# Mutating a nanobody against a diguanylate cyclase

The target is a diguanylate cyclase from Rhodanobacteraceae.

Target sequence: MADHRDLGGSVFVAELERAQAEATTLRSPLSLLVIDIDHFKQINDQHGHAIGDRCLIGFSEQLRHVFAGLGELPARLGGEEFAVLLPGHREAQATLRAEAFRVGLAAAAVVPELPELRIRVSIGVAEFTPERHTGNDAFLIEADRALYRAKYEGRDRVCPASMSRT

Starting nanobody, numbered sequentially: DVQLVESGGGLVQPGGSLRLSCAASGDIDRFSLMGWYRQAPGKQRELVATISYRGFTDYADSVKGRFTISRDNAKNTVYLQMNSLRPEDTAVYYCNAVEIVGPGEEEDYWGQGTLVTVSS

Folding the sequences together gives this model.
Amino acid sequence: MADHRDLGGSVFVAELERAQAEATTLRSPLSLLVIDIDHFKQINDQHGHAIGDRCLIGFSEQLRHVFAGLGELPARLGGEEFAVLLPGHREAQATLRAEAFRVGLAAAAVVPELPELRIRVSIGVAEFTPERHTGNDAFLIEADRALYRAKYEGRDRVCPASMSRT
Amino acid sequence: DVQLVESGGGLVQPGGSLRLSCAASGDIDRFSLMGWYRQAPGKQRELVATISYRGFTDYADSVKGRFTISRDNAKNTVYLQMNSLRPEDTAVYYCNAVEIVGPGEEEDYWGQGTLVTVSS
């Protein structure tokens, strides 16, 4: 049985550090998605926690399916919080991938016995820049700020971090 | 309007510890980022630590391993635990919060600062 918690949070932290070091050395692009399921508490309140857990499993399966490329690493950070590491992606490319995922997810029945239940997400996107991301978690914080803006601006959307920088 | 009030500064010997608190006048879930900055006499204000809405933290190299930022949403407070203090940590410490105030617009809020003096 697939466990939605097996997306590997500790593996993600280790790989995030390695990918940043590699991107620095090779001057290669690296992007990060951070993802929240919109109104997940409402799903639990309306359908119960068993259905909510099924949503997390189905969501995790969809995430792994879409982000299956070489070096791409989807991960669950906790609760309804997810991330995807995207080597070889600049912000614009990562934003397009995130948007395709959001639209595809909204069209999918991630809980087959409740085909009317559709999952919406808010997604923050950041591109690694060694000059600005000198601390271990600065890259992750920038993506998280972009996610916060997506939620603030109405949810069900993708916000790149560059829109927050002024 | 947002008010941030720092407390917990004081005089401490090298190797000692202090805990700074930053109490917000409202719900800190409204901030996308909070942090601590410091300004030593004759120096520019520098970043010490940040904490994101979801709790991701980052630290300046000079304090890594010695300082810990944390947040308590129930108390609308952000903390800076400072251990193994050194004379070069002497500064006024400021709390910062970042709020989204419109499409593509962010606003920084600052406290008045709390003085930390590390001296034998």

All structures, and all verdicts on whether a mutation helped binding, came from computation rather than measurement.

## 1. L33F + S52D

L33F + S52D was predicted to weaken binding severely relative to the starting design, the first reference. Binder Leu33 had rested against target Arg145, while Ser52 touched target Ile141 and hydrogen-bonded to Asp144. The mutant could not be placed reliably, perhaps because Asp52 would face another carboxylate.

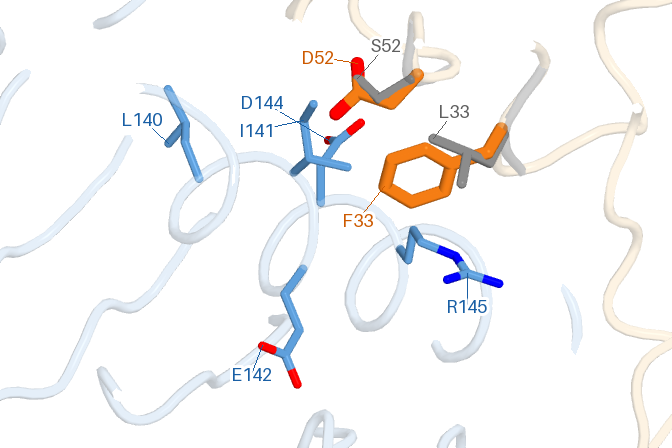
L33F + S52D laid onto the earlier pose near target Ile141, Asp144 and Arg145, with old side chains gray, new ones orange and target residues blue. Here and below, any dashes link polar atoms that lie close in one sampled model; a bond that most other predictions lack is treated as absent in the text.

## 2. L33Y + S52A

With L33Y + S52A, the modelled interface deteriorated drastically, leaving no dependable binding mode. Alanine lacks the hydroxyl that bonded to target Asp144, and tyrosine adds bulk beside target Arg145; either could have contributed.

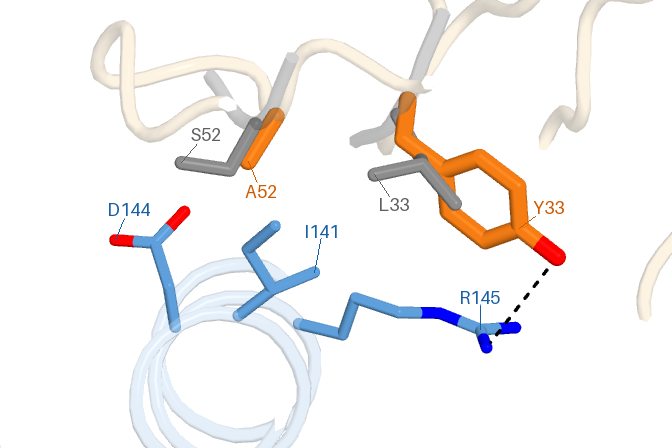
L33Y + S52A near target Ile141, Asp144 and Arg145.

## 3. Y53L + R54L

Y53L + R54L was predicted to be very harmful. In CDR2, Tyr53 had leaned on target Tyr148, and Arg54 had formed salt bridges with target Asp36, Glu81 and Asp144. No convincing complex emerged, plausibly because leucine offers those acids no polar partner.

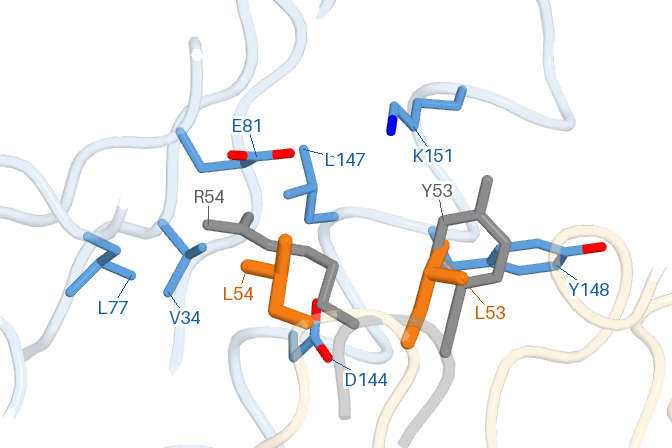
Y53L + R54L near target Glu81, Asp144 and Tyr148.

## 4. R54H + I100M

R54H + I100M was predicted to strengthen binding and became the reference. Binder His54 replaced the salt bridges with hydrogen bonds to target Asp36 and Asp144, still touching Glu81 and Leu147, so this acidic site apparently did not require arginine. In CDR3, Met100 kept isoleucine's contacts with target Tyr148, Arg149 and Tyr152 and added a backbone hydrogen bond to Tyr152. Either mutation could account for the gain.

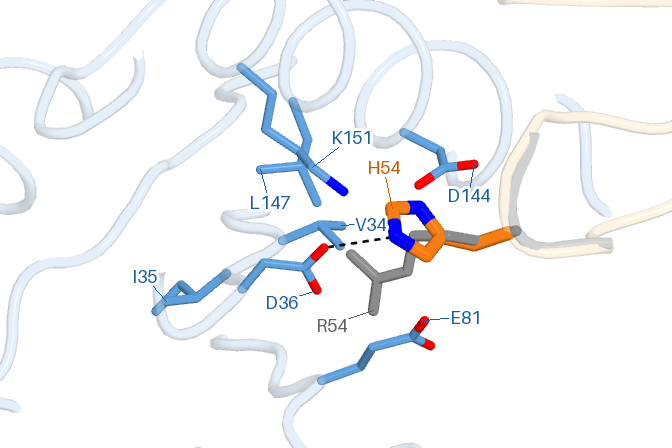
R54H among target Asp36, Glu81, Asp144 and Leu147.

## 5. G104P + E106Y

The G104P + E106Y mutant was far inferior by the score. Binder Glu106 had formed a salt bridge with target Arg145, which tyrosine only grazed. Position 104 stayed peripheral as proline, while binder Pro103 gained contacts with target Tyr152 and Glu153. The lost charge pair, or a stiffer loop, may have outweighed these.

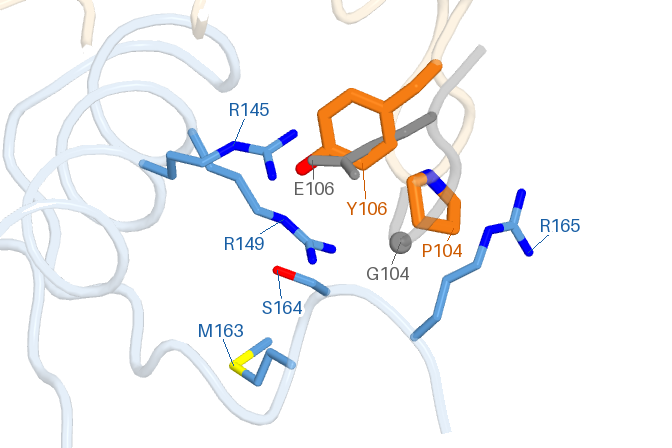
G104P + E106Y near target Arg145, Arg149 and Ser164.

## 6. H54Q + G104D

H54Q + G104D made the modelled interaction much weaker. Binder Gln54 kept the backbone hydrogen bond to target Asp144 but lost histidine's side-chain bonds to Asp36 and Asp144 and its contact with Leu147. Asp104 gained a salt bridge to target Arg149 and a hydrogen bond to the Ser164 backbone, seemingly too little to compensate.

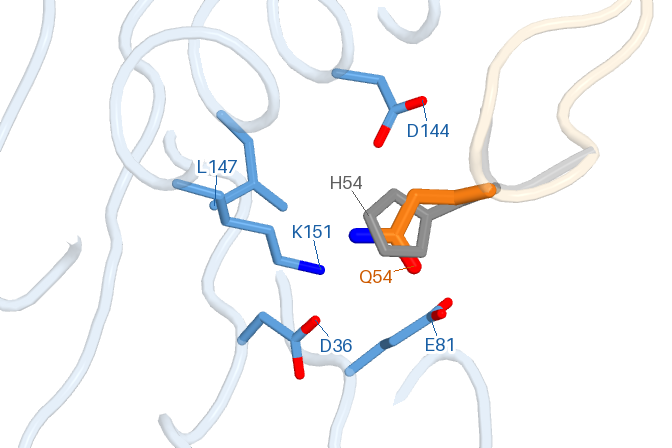
H54Q near target Asp36, Glu81, Asp144 and Leu147.

## 7. V98E + V101T

V98E + V101T was predicted to weaken binding. Binder Glu98 turned a marginal contact with target Arg145 into a salt bridge, and Thr101, like valine, only brushed target Tyr152. However, CDR1 rearranged its contacts with target Tyr148: Asp29 and Arg30 lost their backbone hydrogen bonds and Ser32 its packing, while Asp29 and Phe31 made new contacts. That exchange may have been costly.

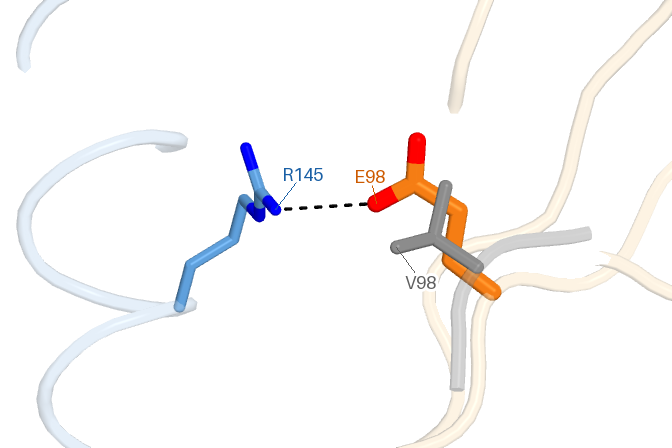
V98E beside target Arg145.

## 8. Y53F + T57K

Y53F + T57K improved the modelled interface, and both mutations were carried forward. Binder Phe53 still lay against target Tyr148, suggesting the hydroxyl was dispensable, and gained a backbone hydrogen bond to Asp144. Lys57 made a backbone hydrogen bond to target Asp137, which threonine had hardly reached, although binder Asp58 lost its bond to the Asn136 backbone. Neither mutation was tested alone.

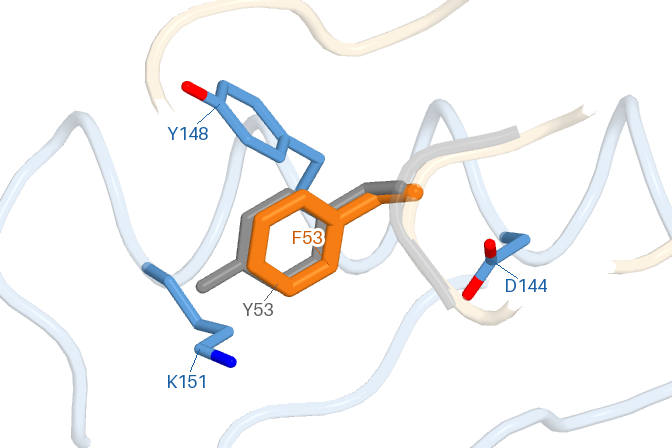
Y53F near target Asp144, Tyr148 and Lys151.

## 9. S52N + K57R

S52N + K57R was predicted to be highly harmful, and the model found no trustworthy placement. Arginine preserves the charge at binder position 57, so suspicion falls more on asparagine, which may not fit where the small Ser52 met target Ile141 and Asp144.

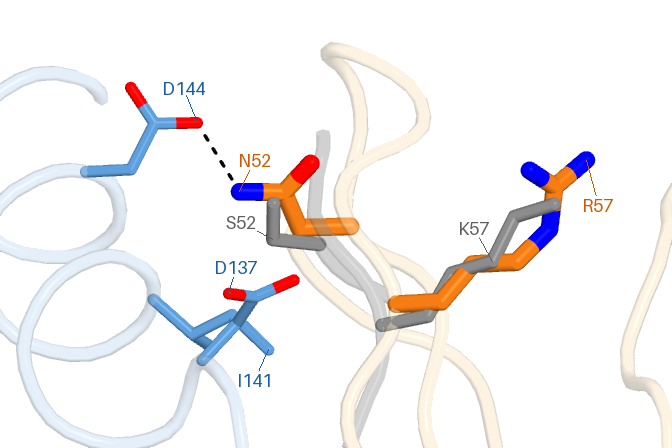
S52N + K57R near target Asp137, Ile141 and Asp144.

## 10. L33Y + E106I

Predicted binding fell sharply with L33Y + E106I, and the complex was poorly defined. Both binder positions had contacted target Arg145, Leu33 by packing and Glu106 through a salt bridge that isoleucine cannot form.

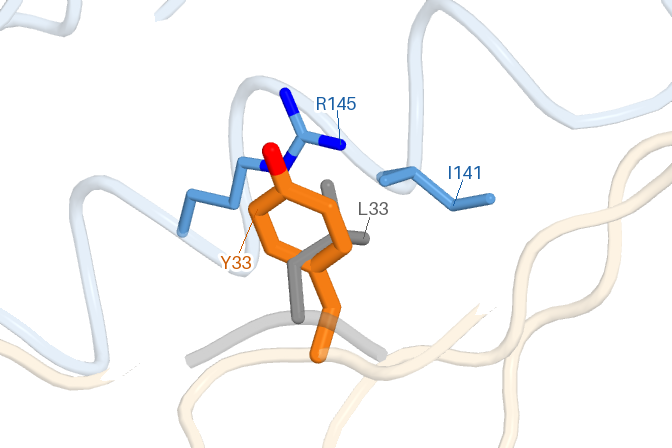
L33Y near target Ile141 and Arg145.

## 11. F56I + M100Y

F56I + M100Y was inferior to the reference by the score. Binder Tyr100 kept methionine's partners and added a hydrogen bond to target Glu153. Ile56 still touched target Leu140 and Asp144 and picked up Ile141, but no longer reached Leu77. Binder His54 traded bonds to target Asp36 and Glu81 for one to Lys151, and binder Asp58 approached the like-charged target Asp137. The phenyl ring may have helped seat CDR2.

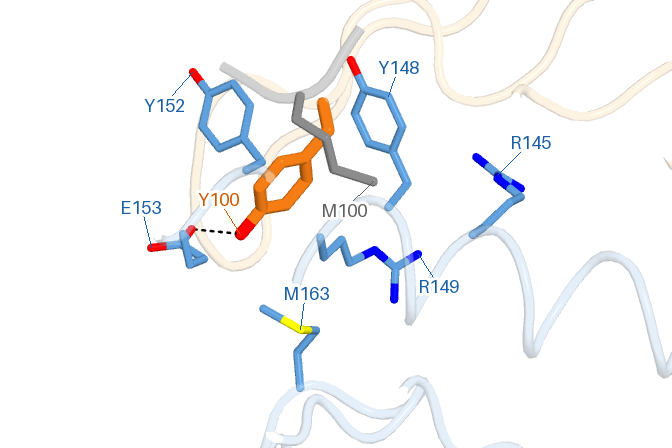
M100Y near target Tyr148, Arg149, Tyr152 and Glu153.

## 12. F31Y + L33Y

The modelled interaction got weaker with F31Y + L33Y. Binder position 31 remained at the fringe of target Tyr148, while Tyr33 touched Ile141 as well as Arg145. Binder His54 gained a hydrogen bond to target Lys151, and Lys57 lost its bond to Asp137. These shifts do not clearly explain the decline. Since Tyr33 allowed a defined complex here, its partner mutations probably contributed to the earlier collapses.

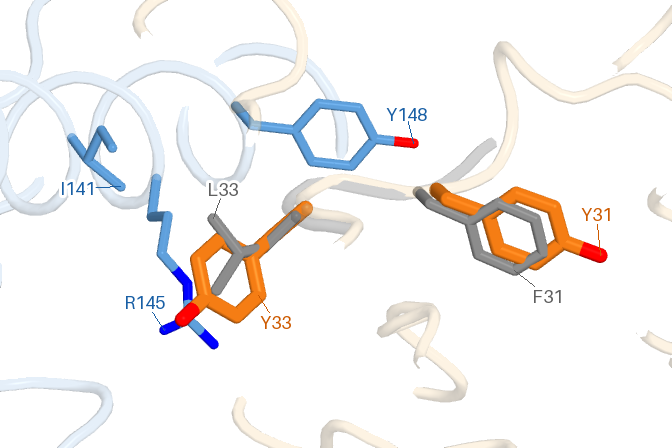
F31Y + L33Y near target Ile141, Arg145 and Tyr148.

## 13. F53G + F56M

F53G + F56M caused a steep deterioration of the modelled interface. Binder Gly53 lost the contact with target Tyr148 and the backbone bond to Asp144, and Met56 fell short of target Leu77. Binder His54 again exchanged target Asp36 and Glu81 for Lys151 as hydrogen-bond partners, and Asp58 neared target Asp137. Removing both rings probably left CDR2 poorly supported.

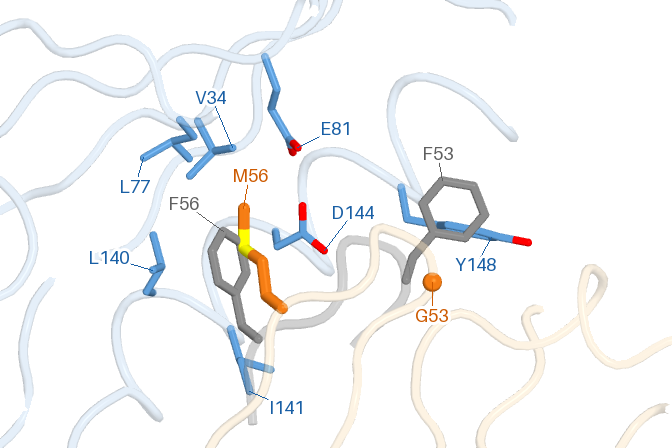
F53G + F56M near target Leu77, Leu140, Asp144 and Tyr148.

## 14. D29R + S32W

D29R + S32W was predicted to be helpful, making this mutant the reference. Binder Arg29 kept the backbone hydrogen bond to target Tyr148. Where Ser32 had touched only Tyr148, tryptophan spanned target Ile141, Arg145 and Tyr148, although binder Leu33 lost contact with Arg145 and His54 its bond to Glu81. The broad indole covering the helix is the likelier source of the gain, but it was never isolated.

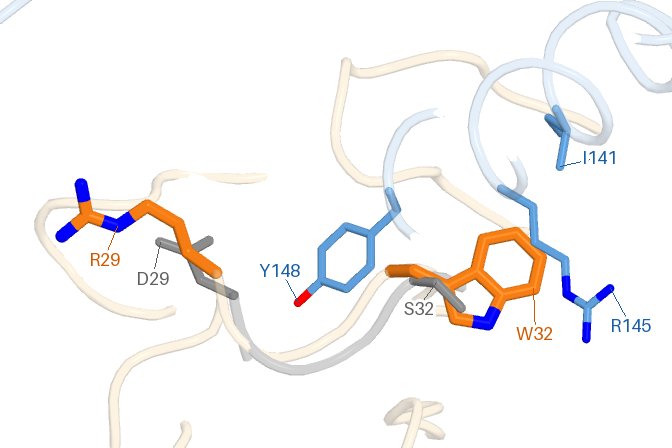
D29R + S32W near target Ile141, Arg145 and Tyr148.

## 15. D58V + E106K

For D58V + E106K, predicted binding was far weaker, with no credible docking arrangement. Binder Asp58 had touched target Gly135 and, in this reference, again hydrogen-bonded to the Asn136 backbone, which valine's side chain cannot do. Lys106 would also present a positive charge to target Arg145, probably turning attraction into repulsion.

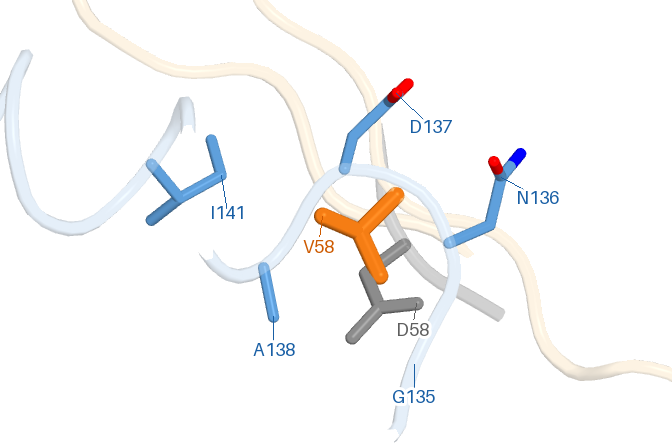
D58V near target Gly135, Asn136 and Asp137.

## 16. F31L + D58E

F31L + D58E was markedly inferior by the score. Binder Leu31, like phenylalanine, only skimmed target Tyr148. Glu58 kept the charge but lost the bond to target Asn136, suggesting that length mattered at this loop. Binder Arg30 also lost its backbone bond to target Tyr148, and Ser52 its packing against Ile141 and Asp144, despite new contacts from Arg30 to Tyr152 and His54 to Lys151.

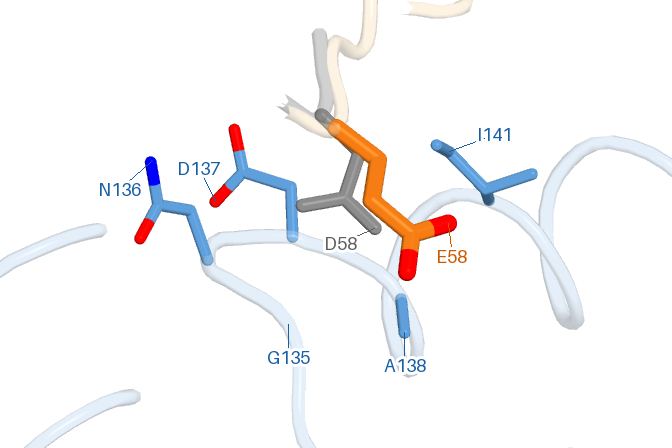
D58E near target Gly135, Asn136, Ala138 and Ile141.

## The final design and what the target wants

Mutant 14 was the best overall, carrying D29R + S32W + Y53F + R54H + T57K + I100M. It was far superior to the start by the score, with a confidently modelled interface.

Final sequence: DVQLVESGGGLVQPGGSLRLSCAASGDIRRFWLMGWYRQAPGKQRELVATISFHGFKDYADSVKGRFTISRDNAKNTVYLQMNSLRPEDTAVYYCNAVEMVGPGEEEDYWGQGTLVTVSS

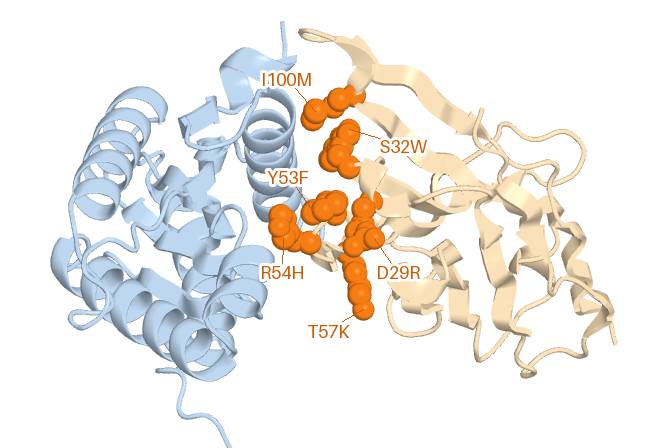
The final complex, with the target pale blue, the binder pale orange and side chains that differ from the start as orange spheres.

Mutations always came in pairs, so individual preferences are inferences. The predictions favor a binder that covers the target's helical face from Leu140 to Tyr152. Around target Asp144, they favor a small hydroxyl at binder position 52, an aromatic ring at 53 against Tyr148, histidine at 54 bonding to Asp36 and Asp144, and phenylalanine at 56 reaching Leu77 and Leu140.

Along the helix, they favor backbone bonds from binder positions 29 and 30 to target Tyr148, a broad aromatic at 32, and flexible, hydrophobic methionine at 100 against Tyr148, Arg149 and Tyr152. Two binder acids complete the interface: the short Asp58 at the target's Asn136 backbone and Glu106 opposite Arg145.

The predictions argue against replacing Ser52, removing the CDR2 rings, putting leucine or glutamine at 54, lengthening Asp58 or giving up the negative charge at 106. New salt bridges from CDR3 did not rescue mutants that lost established contacts elsewhere.